# Nanobody edits against a Massilia phasin domain-containing protein

Target sequence: MERDENKRQPSSNDGPAGQAGSSVDRLRPWRRISSQLVALIGESGFCALFGRALRTMAVRYEWLSVNAARKSIDGLLSELERDLAGAERAMADIANAELLNTFTRQLSTLIGEALTARLLAHATAPEQDGPEDVQEHK

Starting nanobody: EVQLVESGGGLVQPGGSLRLSCVGSGRTSSFVSMGWYRQAPGQEPEFLARIFFASITEYADSVKGRFTISRDLAKSTVYLQMDYLKPEDTAVYYCNALLLADFTDAWGQGTQVTVSS

Folding the sequences together gives this model.
């Protein structure tokens, strides 16, 4: 039971899985990760790692204007959301993914790869609570 | 739209090796993770390995030490190197990607791996 996030099934999909693509929530992984991580390293720890990741990327992503020294998760994520919403969609996706990668690599250095992987798997687990007929999803 | 296409499956003798590839089309920078599952007939799908972004890997105990996952962020491709294959590794192998936008899965069609003498 500890690895519910590993219970996924291949499925035959008739249509694309992109009906939610027009309302993309690029901040969802950040909110999921931060809610898990605050218990371990606190809000200040999250903000320090986030700011470090931003500074690491600053040269390549000059259009990101998030204040890397901000001490509030809500503030950091609100500014990130604004910057990503103002950018071209493909570039916003690339930047967000790279920021997540940089942050999680730094986190792994701090708390180890095994715990980092477990946290990421939990934070990104799908919600599977429909009592639908047996069909192959995914 | 995201599509995943596996290749590299086939028939191999016990102790042999195969390398699976999975090529994604679309915006591959929008994946939280890519990974591999397998399913034998009448069985539940079994998680094998996943890589979060380009660096954080996780393996099922049953394949740790024999299988290696890798990914290049610059390419839309994830690989599974499978060494020391055994008859119980016979299954259809599926590539999986978890989309960043809505945390839904994309799946490939599967590639058959058969390990027999």
């Amino acid at each position: 039971m500890e690895r519910d996030e590993n219970k996924r099934q291949p499925s035959s999909n008739d249509g694309p899985a992109g009906q939610a693509g027009s309302s993309v929530d690029r901040l969802r992984p950040w909110r999921r990760i931060s809610s898990q991580l605050v218990a371990l390293i606190g809000e200040s720890g999250f903000c320090a790692l986030f700011g470090r990741a931003l500074r690491t990327m600053a040269v390549r992503y000059e259009w990101l204007s998030v204040n890397a020294a901000r001490k509030s998760i809500d503030g950091l994520l609100s500014e990130l959301e604004r910057d990503l919403a103002g950018a071209e969609r493909a570039m916003a996706d690339i930047a967000n993914a790279e920021l997540l990668n940089t942050f999680t690599r730094q986190l792994s250095t701090l708390i180890g790869e095994a715990l980092t992987a477990r946290l990421l798997a939990h934070a990104t687990a799908p919600e599977q609570d429909g009592p639908e007929d047996v069909q192959e999803h995914k | 739209e995201v599509q995943l296409v596996e290749s590299g499956g086939g028939l191999v003798q016990p102790g042999g090796s195969l390398r699976l590839s999975c090529v994604g089309s679309g915006r591959t920078s929008s994946f939280v993770s890519m990974g591999w599952y397998r399913q034998a007939p009448g069985q539940e799908p079994e998680f094998l390995a996943r890589i979060f972004f380009a660096s954080i890997t996780e393996y099922a105990d049953s394949v740790k030490g024999r299988f290696t996952i890798s990914r290049d962020l610059a390419k839309s491709t994830v690989y599974l190197q499978m060494d020391y294959l055994k008859p119980e590794d016979t299954a259809v192998y599926y590539c999986n990607a978890l989309l960043l936008a809505d945390f839904t899965d994309a799946w490939g069609q599967g590639t058959q791996v058969t390990v027999s003498s």

## The site

The target was a phasin domain-containing protein from Massilia, and the site was mostly helical. In the starting model, the nanobody's CDR1 lay by target Arg89, Asp93 and Ile94. CDR2 covered target Leu100 to Thr104 and Glu113 to Ala121, CDR3 reached target Arg28, Pro29 and Thr124, and the framework met the target's N-terminal tail.

Structures and outcomes here are all model predictions, untested by experiment. Numbering is sequential along each chain and follows no antibody scheme. Every edit was made to the binder, and each mutant was compared with the parent sequence, meaning the best design up to that point.

## CDR1 and its neighbors

Ser29Asp was predicted to make the binder less potent than the parent sequence. The serine had rested against target Ile94, while the mutant could not be placed with confidence. A carboxylate may have been unwelcome beside that hydrophobic side chain and the like-charged target Asp93.

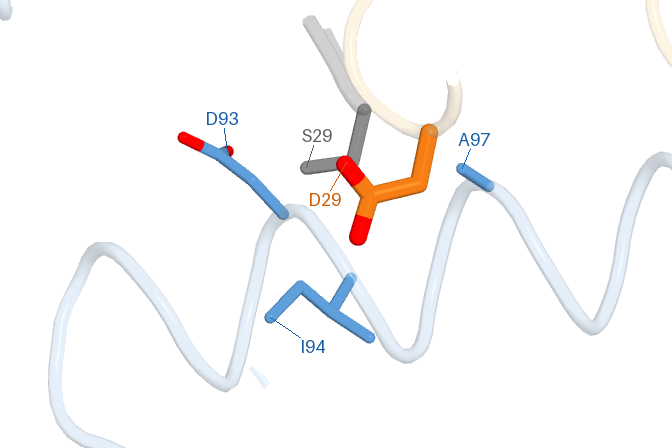
Ser29Asp near target Asp93, Ile94 and Ala97, with the old side chain gray, the new one orange and target residues blue. The close-ups each come from a single predicted structure, whose polar contacts are dashed; some don't hold up in repeat predictions, and the text doesn't count them.

The Arg27Trp mutant was probably a weaker binder than the parent sequence. The arginine had formed a salt bridge with target Asp93 while lying against the like-charged target Arg89. Tryptophan removed both the possible repulsion and the means of forming that bridge, and no reliable pose emerged. The bridge may have counted for more at this stage.

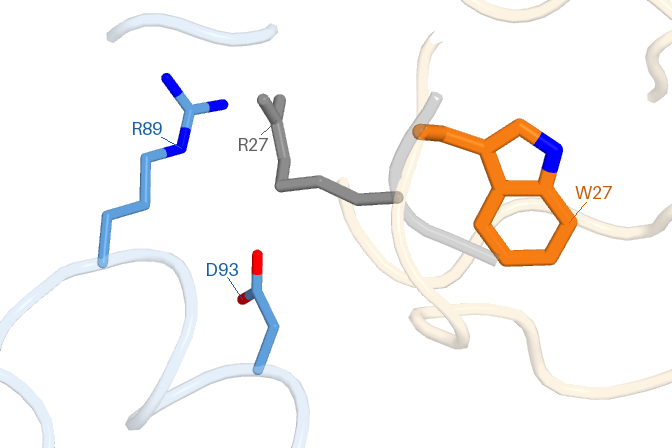
Arg27Trp laid onto the parent's pose, with target Arg89 and Asp93.

Val32Leu+Phe52Trp+Ala54Gly gave a weaker predicted binder. Binder Val32 had contacted target Thr124, Phe52 had lain on target Leu120 and Ala121, and Ala54 had only grazed target Asn101. The mutant's placement was uncertain. Two enlarged side chains could have crowded the helix, but no edit could be singled out.

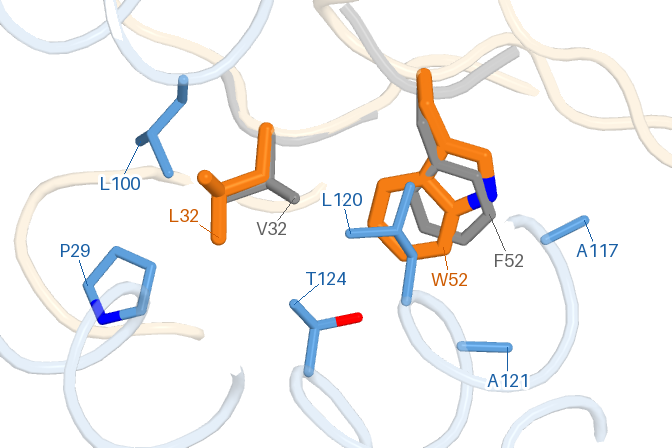
Phe52Trp and Val32Leu laid onto the parent's pose, with target Leu120, Ala121 and Thr124.

## CDR3 and the surface around target Thr124

The Phe103Trp change seemed to help greatly in the model. Tryptophan kept the phenylalanine's contacts with target Arg28, Pro29 and Thr124 and added target Arg32. A broad indole suits proline rings and arginine side chains, and the wider coverage plausibly explained the gain. Elsewhere, binder Tyr37 lost its hydrogen bond to target Arg8, and binder Ala101 left target Val24. This mutant became the parent sequence.

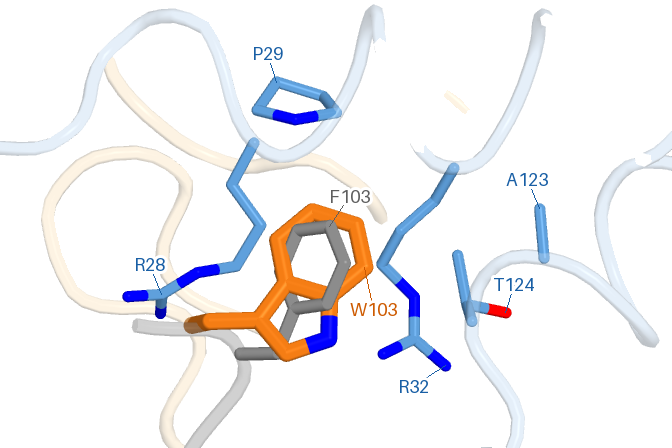
Phe103Trp among target Arg28, Pro29, Arg32 and Thr124.

Leu98Ile lowered predicted potency relative to the new parent sequence. Isoleucine still met target Thr124 and also reached target Arg8, while binder Phe52 picked up target Ala117. However, a backbone hydrogen bond from binder Ala54 to target Asn101 disappeared. Branching nearer the backbone may have nudged the loops, though the contacts did not clearly explain the result.

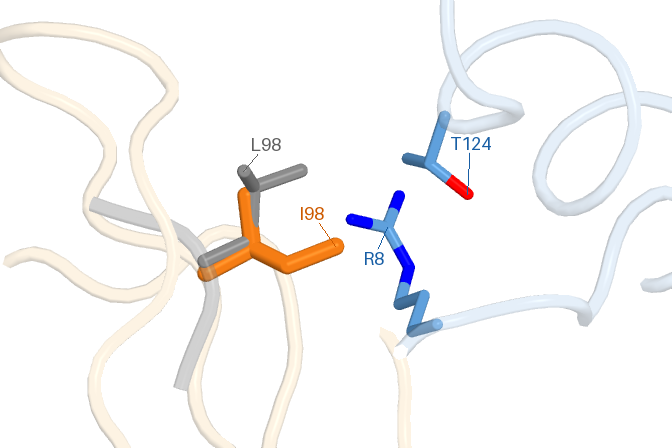
Leu98Ile with target Arg8 and Thr124.

Against the parent sequence, Phe53Leu+Trp103Leu was probably a much weaker binder. Phe53 had covered target Leu100, Asn101 and Thr104, and Trp103 the patch around target Pro29. With both rings gone, the model found no dependable arrangement. Leucine is hydrophobic but smaller and not flat, so either site could have been underfilled.

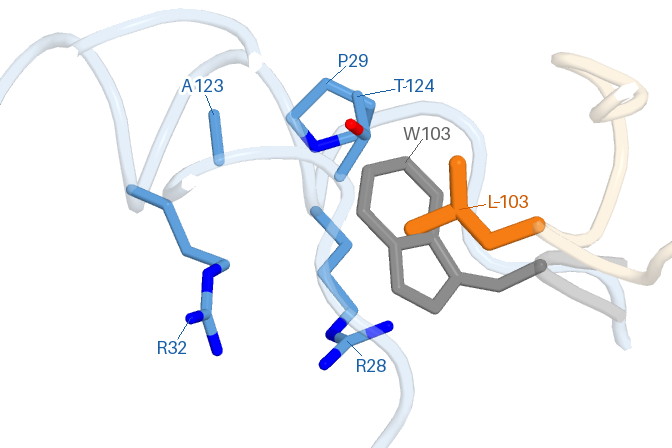
Trp103Leu with target Arg28, Pro29, Arg32 and Thr124.

## CDR2 against the helices

The Phe53Ser mutant was computed to bind far more weakly than the parent sequence. It had no trustworthy pose, and this time position 53 was the only change. A small polar serine presumably could not replace the ring's nonpolar contact with target Leu100 and the neighboring Asn101 and Thr104.

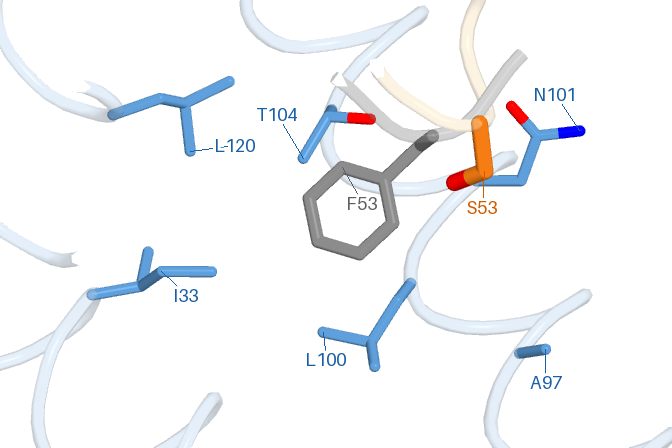
Phe53Ser laid onto the parent's pose, with target Ile33, Leu100, Asn101 and Thr104.

The Phe52Leu change appeared to hurt predicted binding badly. The phenylalanine had lain across target Leu120 and Ala121, whereas the leucine mutant did not settle convincingly. Hydrophobicity alone seemed insufficient here. The small target alanine probably left a shallow surface that a flat ring covered better.

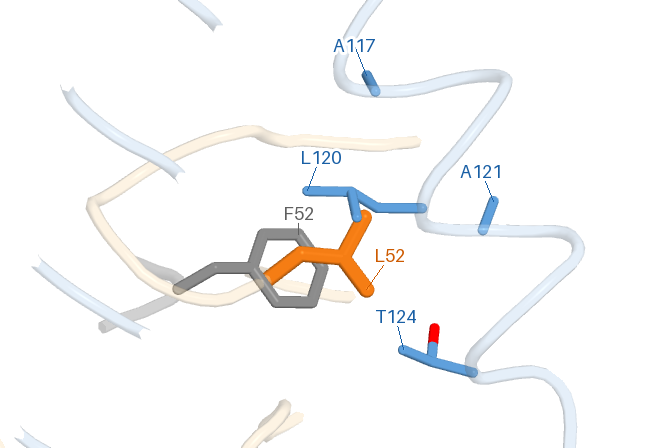
Phe52Leu with target Ala117, Leu120, Ala121 and Thr124.

Phe52Tyr+Leu98Met left the binder far less potent in the prediction. The original residues had met one target helix, Phe52 at Leu120 and Ala121 and Leu98 at Thr124, and the mutant's pose was unreliable. Tyrosine added a hydroxyl and methionine a more flexible chain, but this pairing alone could not separate their effects.

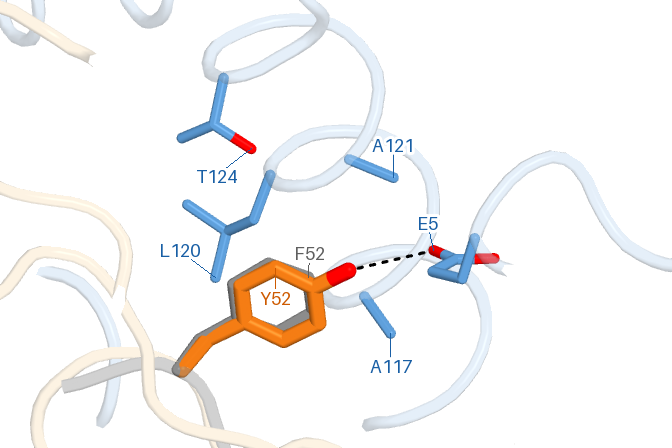
Phe52Tyr with target Ala117, Leu120, Ala121 and Thr124.

The Phe52Tyr+Ala54Gly mutant was probably a stronger binder than the parent sequence. Tyrosine kept the ring's contacts with target Leu120 and Ala121. At binder position 54, backbone hydrogen bonding spread from target Asn101 alone to Asn101, Thr104 and Arg105, perhaps because glycine let the turn approach more closely. Binder Val32 also gained contact with target Thr124, and binder Tyr37 with target Asn6 and Arg8.

Neither edit was tested alone, and each had appeared in a losing combination. The tolerance of tyrosine here cast suspicion on Leu98Met in the preceding mutant. Both edits were carried forward.

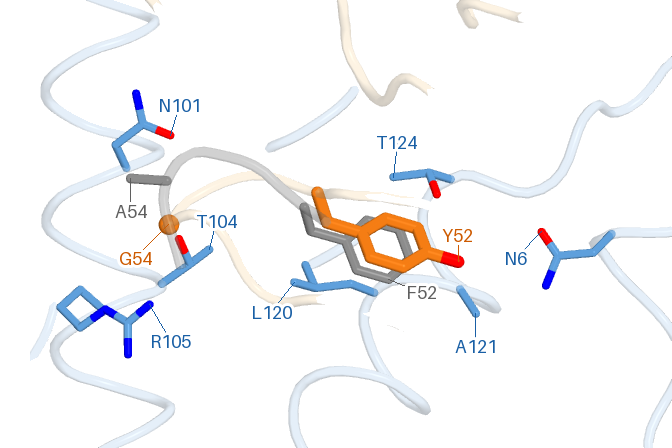
Phe52Tyr and Ala54Gly with target Asn101, Thr104, Arg105, Leu120 and Ala121.

Tyr52Trp+Phe53Arg produced a far weaker predicted binder than this updated parent sequence. Tyr52 had sat on target Leu120 and Ala121. Phe53 had contacted target Pro29, Leu100 and Thr104, with a backbone hydrogen bond to the last. No credible pose remained. A charge in that largely nonpolar spot, an oversized ring next door, or both could have been responsible.

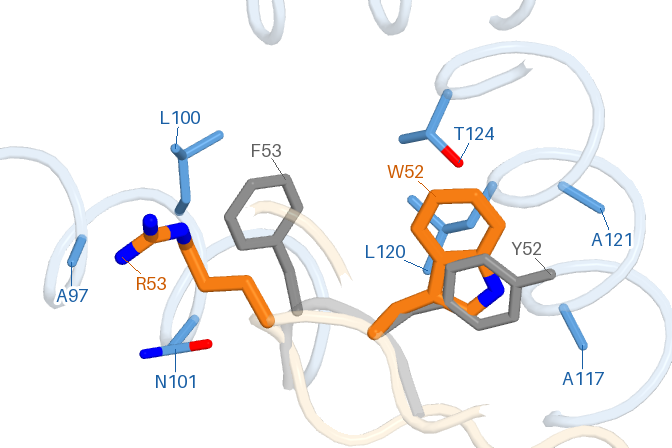
Phe53Arg and Tyr52Trp laid onto the parent's pose, with target Leu100, Asn101, Leu120 and Ala121.

## CDR3 and the CDR2 turn

The Trp103Leu change, made by itself, seemed to do severe harm to modelled binding. In the parent sequence, the tryptophan spanned target Arg28, Pro29, Arg32 and Thr124 and hydrogen-bonded to the backbone of target Ala125. Leucine had neither that reach nor a side-chain donor, which may be why the mutant could not be positioned reliably.

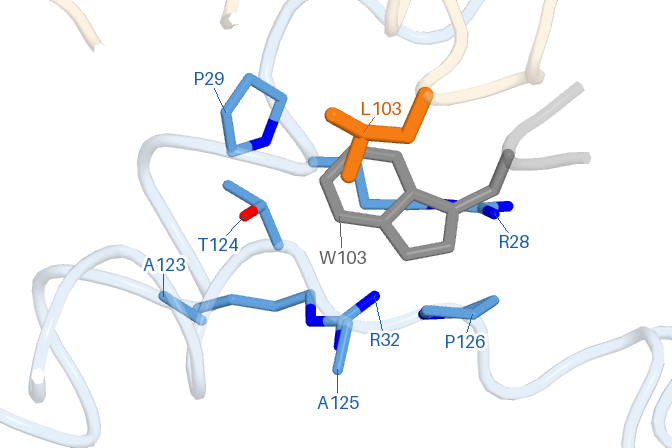
Trp103Leu with target Arg28, Pro29, Arg32, Thr124 and Ala125.

Gly54Trp+Ser55Asp+Ile56Val was predicted to render the binder much less potent. Gly54 had made backbone hydrogen bonds to target Asn101, Thr104 and Arg105, and Ser55 had brushed that arginine. Ile56 had lain along target Thr116, Ala117 and Leu120. The mutant's pose was unresolved. Tryptophan in a close-fitting turn was a plausible cause, though the added charge or shorter valine could also have contributed.

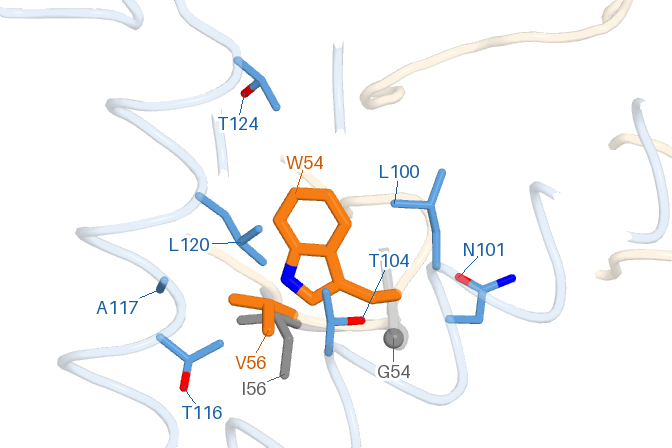
Gly54Trp and Ile56Val laid onto the parent's pose, with target Asn101, Thr104, Thr116, Ala117 and Leu120.

Compared with the parent sequence, Ser55Asn+Glu58Leu+Asp105Tyr was probably the stronger binder. Binder position 55 swapped a faint contact with target Arg105 for one with target Glu113. Position 58 gave up a hydrogen bond to target Asn6 and lightly touched target Ala117 and Ala121. Position 105 traded its salt bridge with target Arg8 for packing against target Pro126, a natural partner for an aromatic ring.

Binder Leu100 also gained target Arg26, while binder Tyr37 let go of target Asn6 and Arg8. These tail contacts thus appeared dispensable, although the gain could not be assigned to one edit. All three entered the parent sequence.

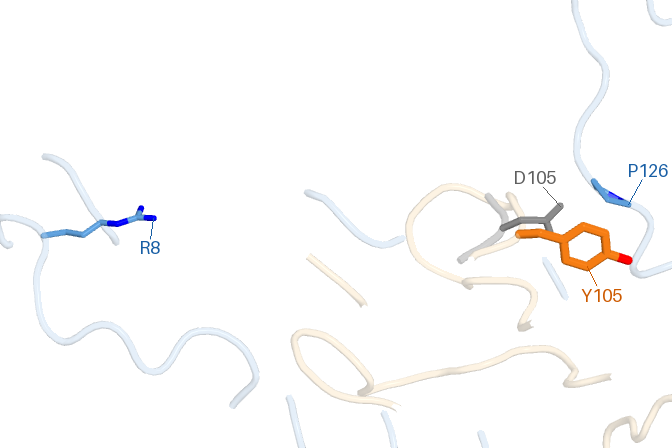
Asp105Tyr with target Arg8 and Pro126.

## CDR1 and the surface around target Pro29

The Arg27His+Gly54Ser+Trp103Asn mutant was a much weaker binder than the parent sequence in the model. Position 27 by now had no stable target contact with either side chain. Ser54 only skimmed the surface where glycine had hydrogen-bonded to target Asn101 and Thr104. Asn103 kept target Arg28 and bonded to the backbone of target Asp25, but lost the tryptophan's other partners.

The binder shifted, pulling its Val32 off target Thr124, Tyr52 off target Ala121 and Phe53 off target Pro29. New contacts with target Asn96, Ala97 and the Ala121 backbone apparently did not compensate.

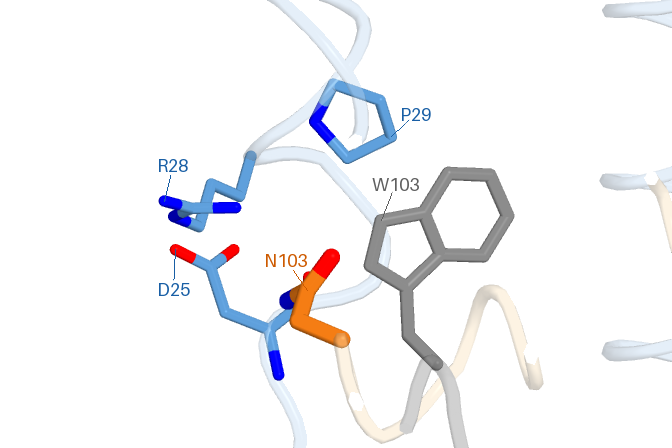
Trp103Asn with target Asp25, Arg28 and Pro29, the parent laid onto the mutant's pose.

The Ser29His change seemed to make little difference to predicted binding, and it was not kept. The serine now only just reached target Asp93, and histidine made no lasting contact. With so little interaction at this position, there was probably little to lose.

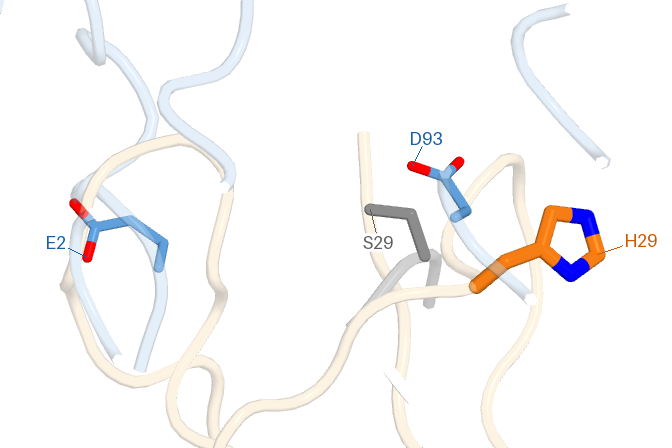
Ser29His with target Glu2 and Asp93.

Phe53Lys+Leu58Glu sharply reduced predicted potency. Phe53 had nestled among target Pro29, Ile33, Leu100 and Thr104, while Leu58 had made only glancing contact with target Ala117 and Ala121. The mutant lacked a convincing pose. Since earlier parents had accommodated Glu58, lysine in the nonpolar pocket was the likelier cause.

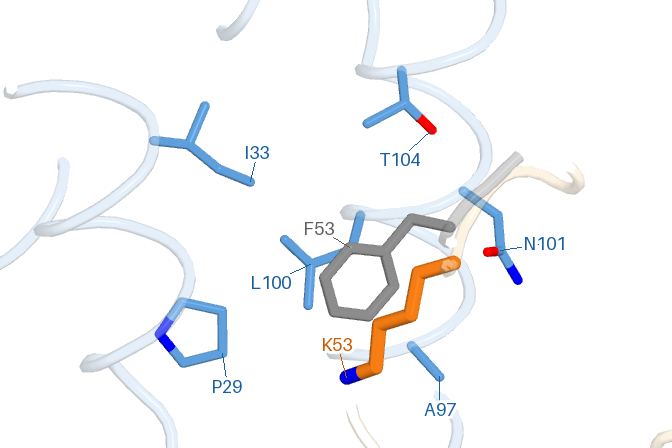
Phe53Lys laid onto the parent's pose, with target Pro29, Ile33, Leu100 and Thr104.

## The interface as a whole

The best design carried Phe52Tyr+Ala54Gly+Ser55Asn+Glu58Leu+Phe103Trp+Asp105Tyr. It was predicted to bind far better than the starting nanobody, with a confidently modelled interface.

Final sequence: EVQLVESGGGLVQPGGSLRLSCVGSGRTSSFVSMGWYRQAPGQEPEFLARIYFGNITLYADSVKGRFTISRDLAKSTVYLQMDYLKPEDTAVYYCNALLLADWTYAWGQGTQVTVSS

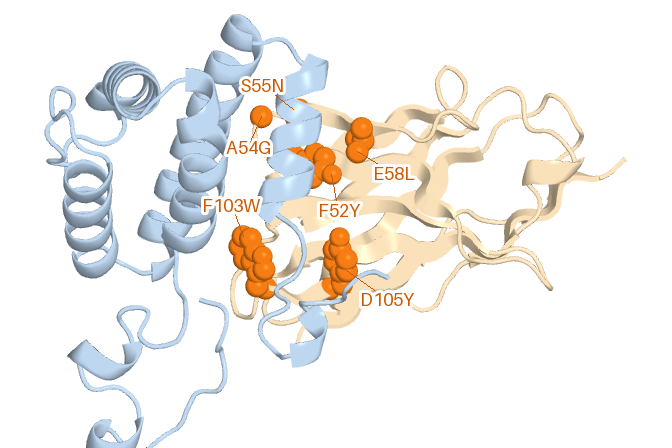
The whole final complex, with the target pale blue, the binder pale orange and side chains that differ from the start as orange spheres.

The predictions favored three aromatic anchors on the binder. Position 103 did best with tryptophan, covering target Arg28, Pro29, Arg32 and Thr124. Position 53 called for phenylalanine among target Pro29, Ile33, Leu100 and Thr104, and every mutant replacing it fared far worse. Position 52 accepted phenylalanine or tyrosine over target Leu120 and Ala121.

Around these, the models favored a compact turn at binder position 54, with glycine's backbone bonding to target Asn101 and Thr104. Binder Ile56 lay along the target's Glu113 to Leu120 stretch, binder Val32 and Leu98 met target Thr124, and binder Tyr105 rested on target Pro126. Binder Leu100 against target Val24, Arg26 and Pro29, and binder Arg71 bonded to target Asn101, were never varied.

The predictions argued against leucine in place of the anchor rings, polar or charged side chains at position 53, and replacing Leu98. Tryptophan at 52 and larger residues at 54 also fared poorly, though only in combinations. The CDR1 edits brought no predicted gain, and the models favored close coverage of the target's helices over keeping polar contacts with its N-terminal tail.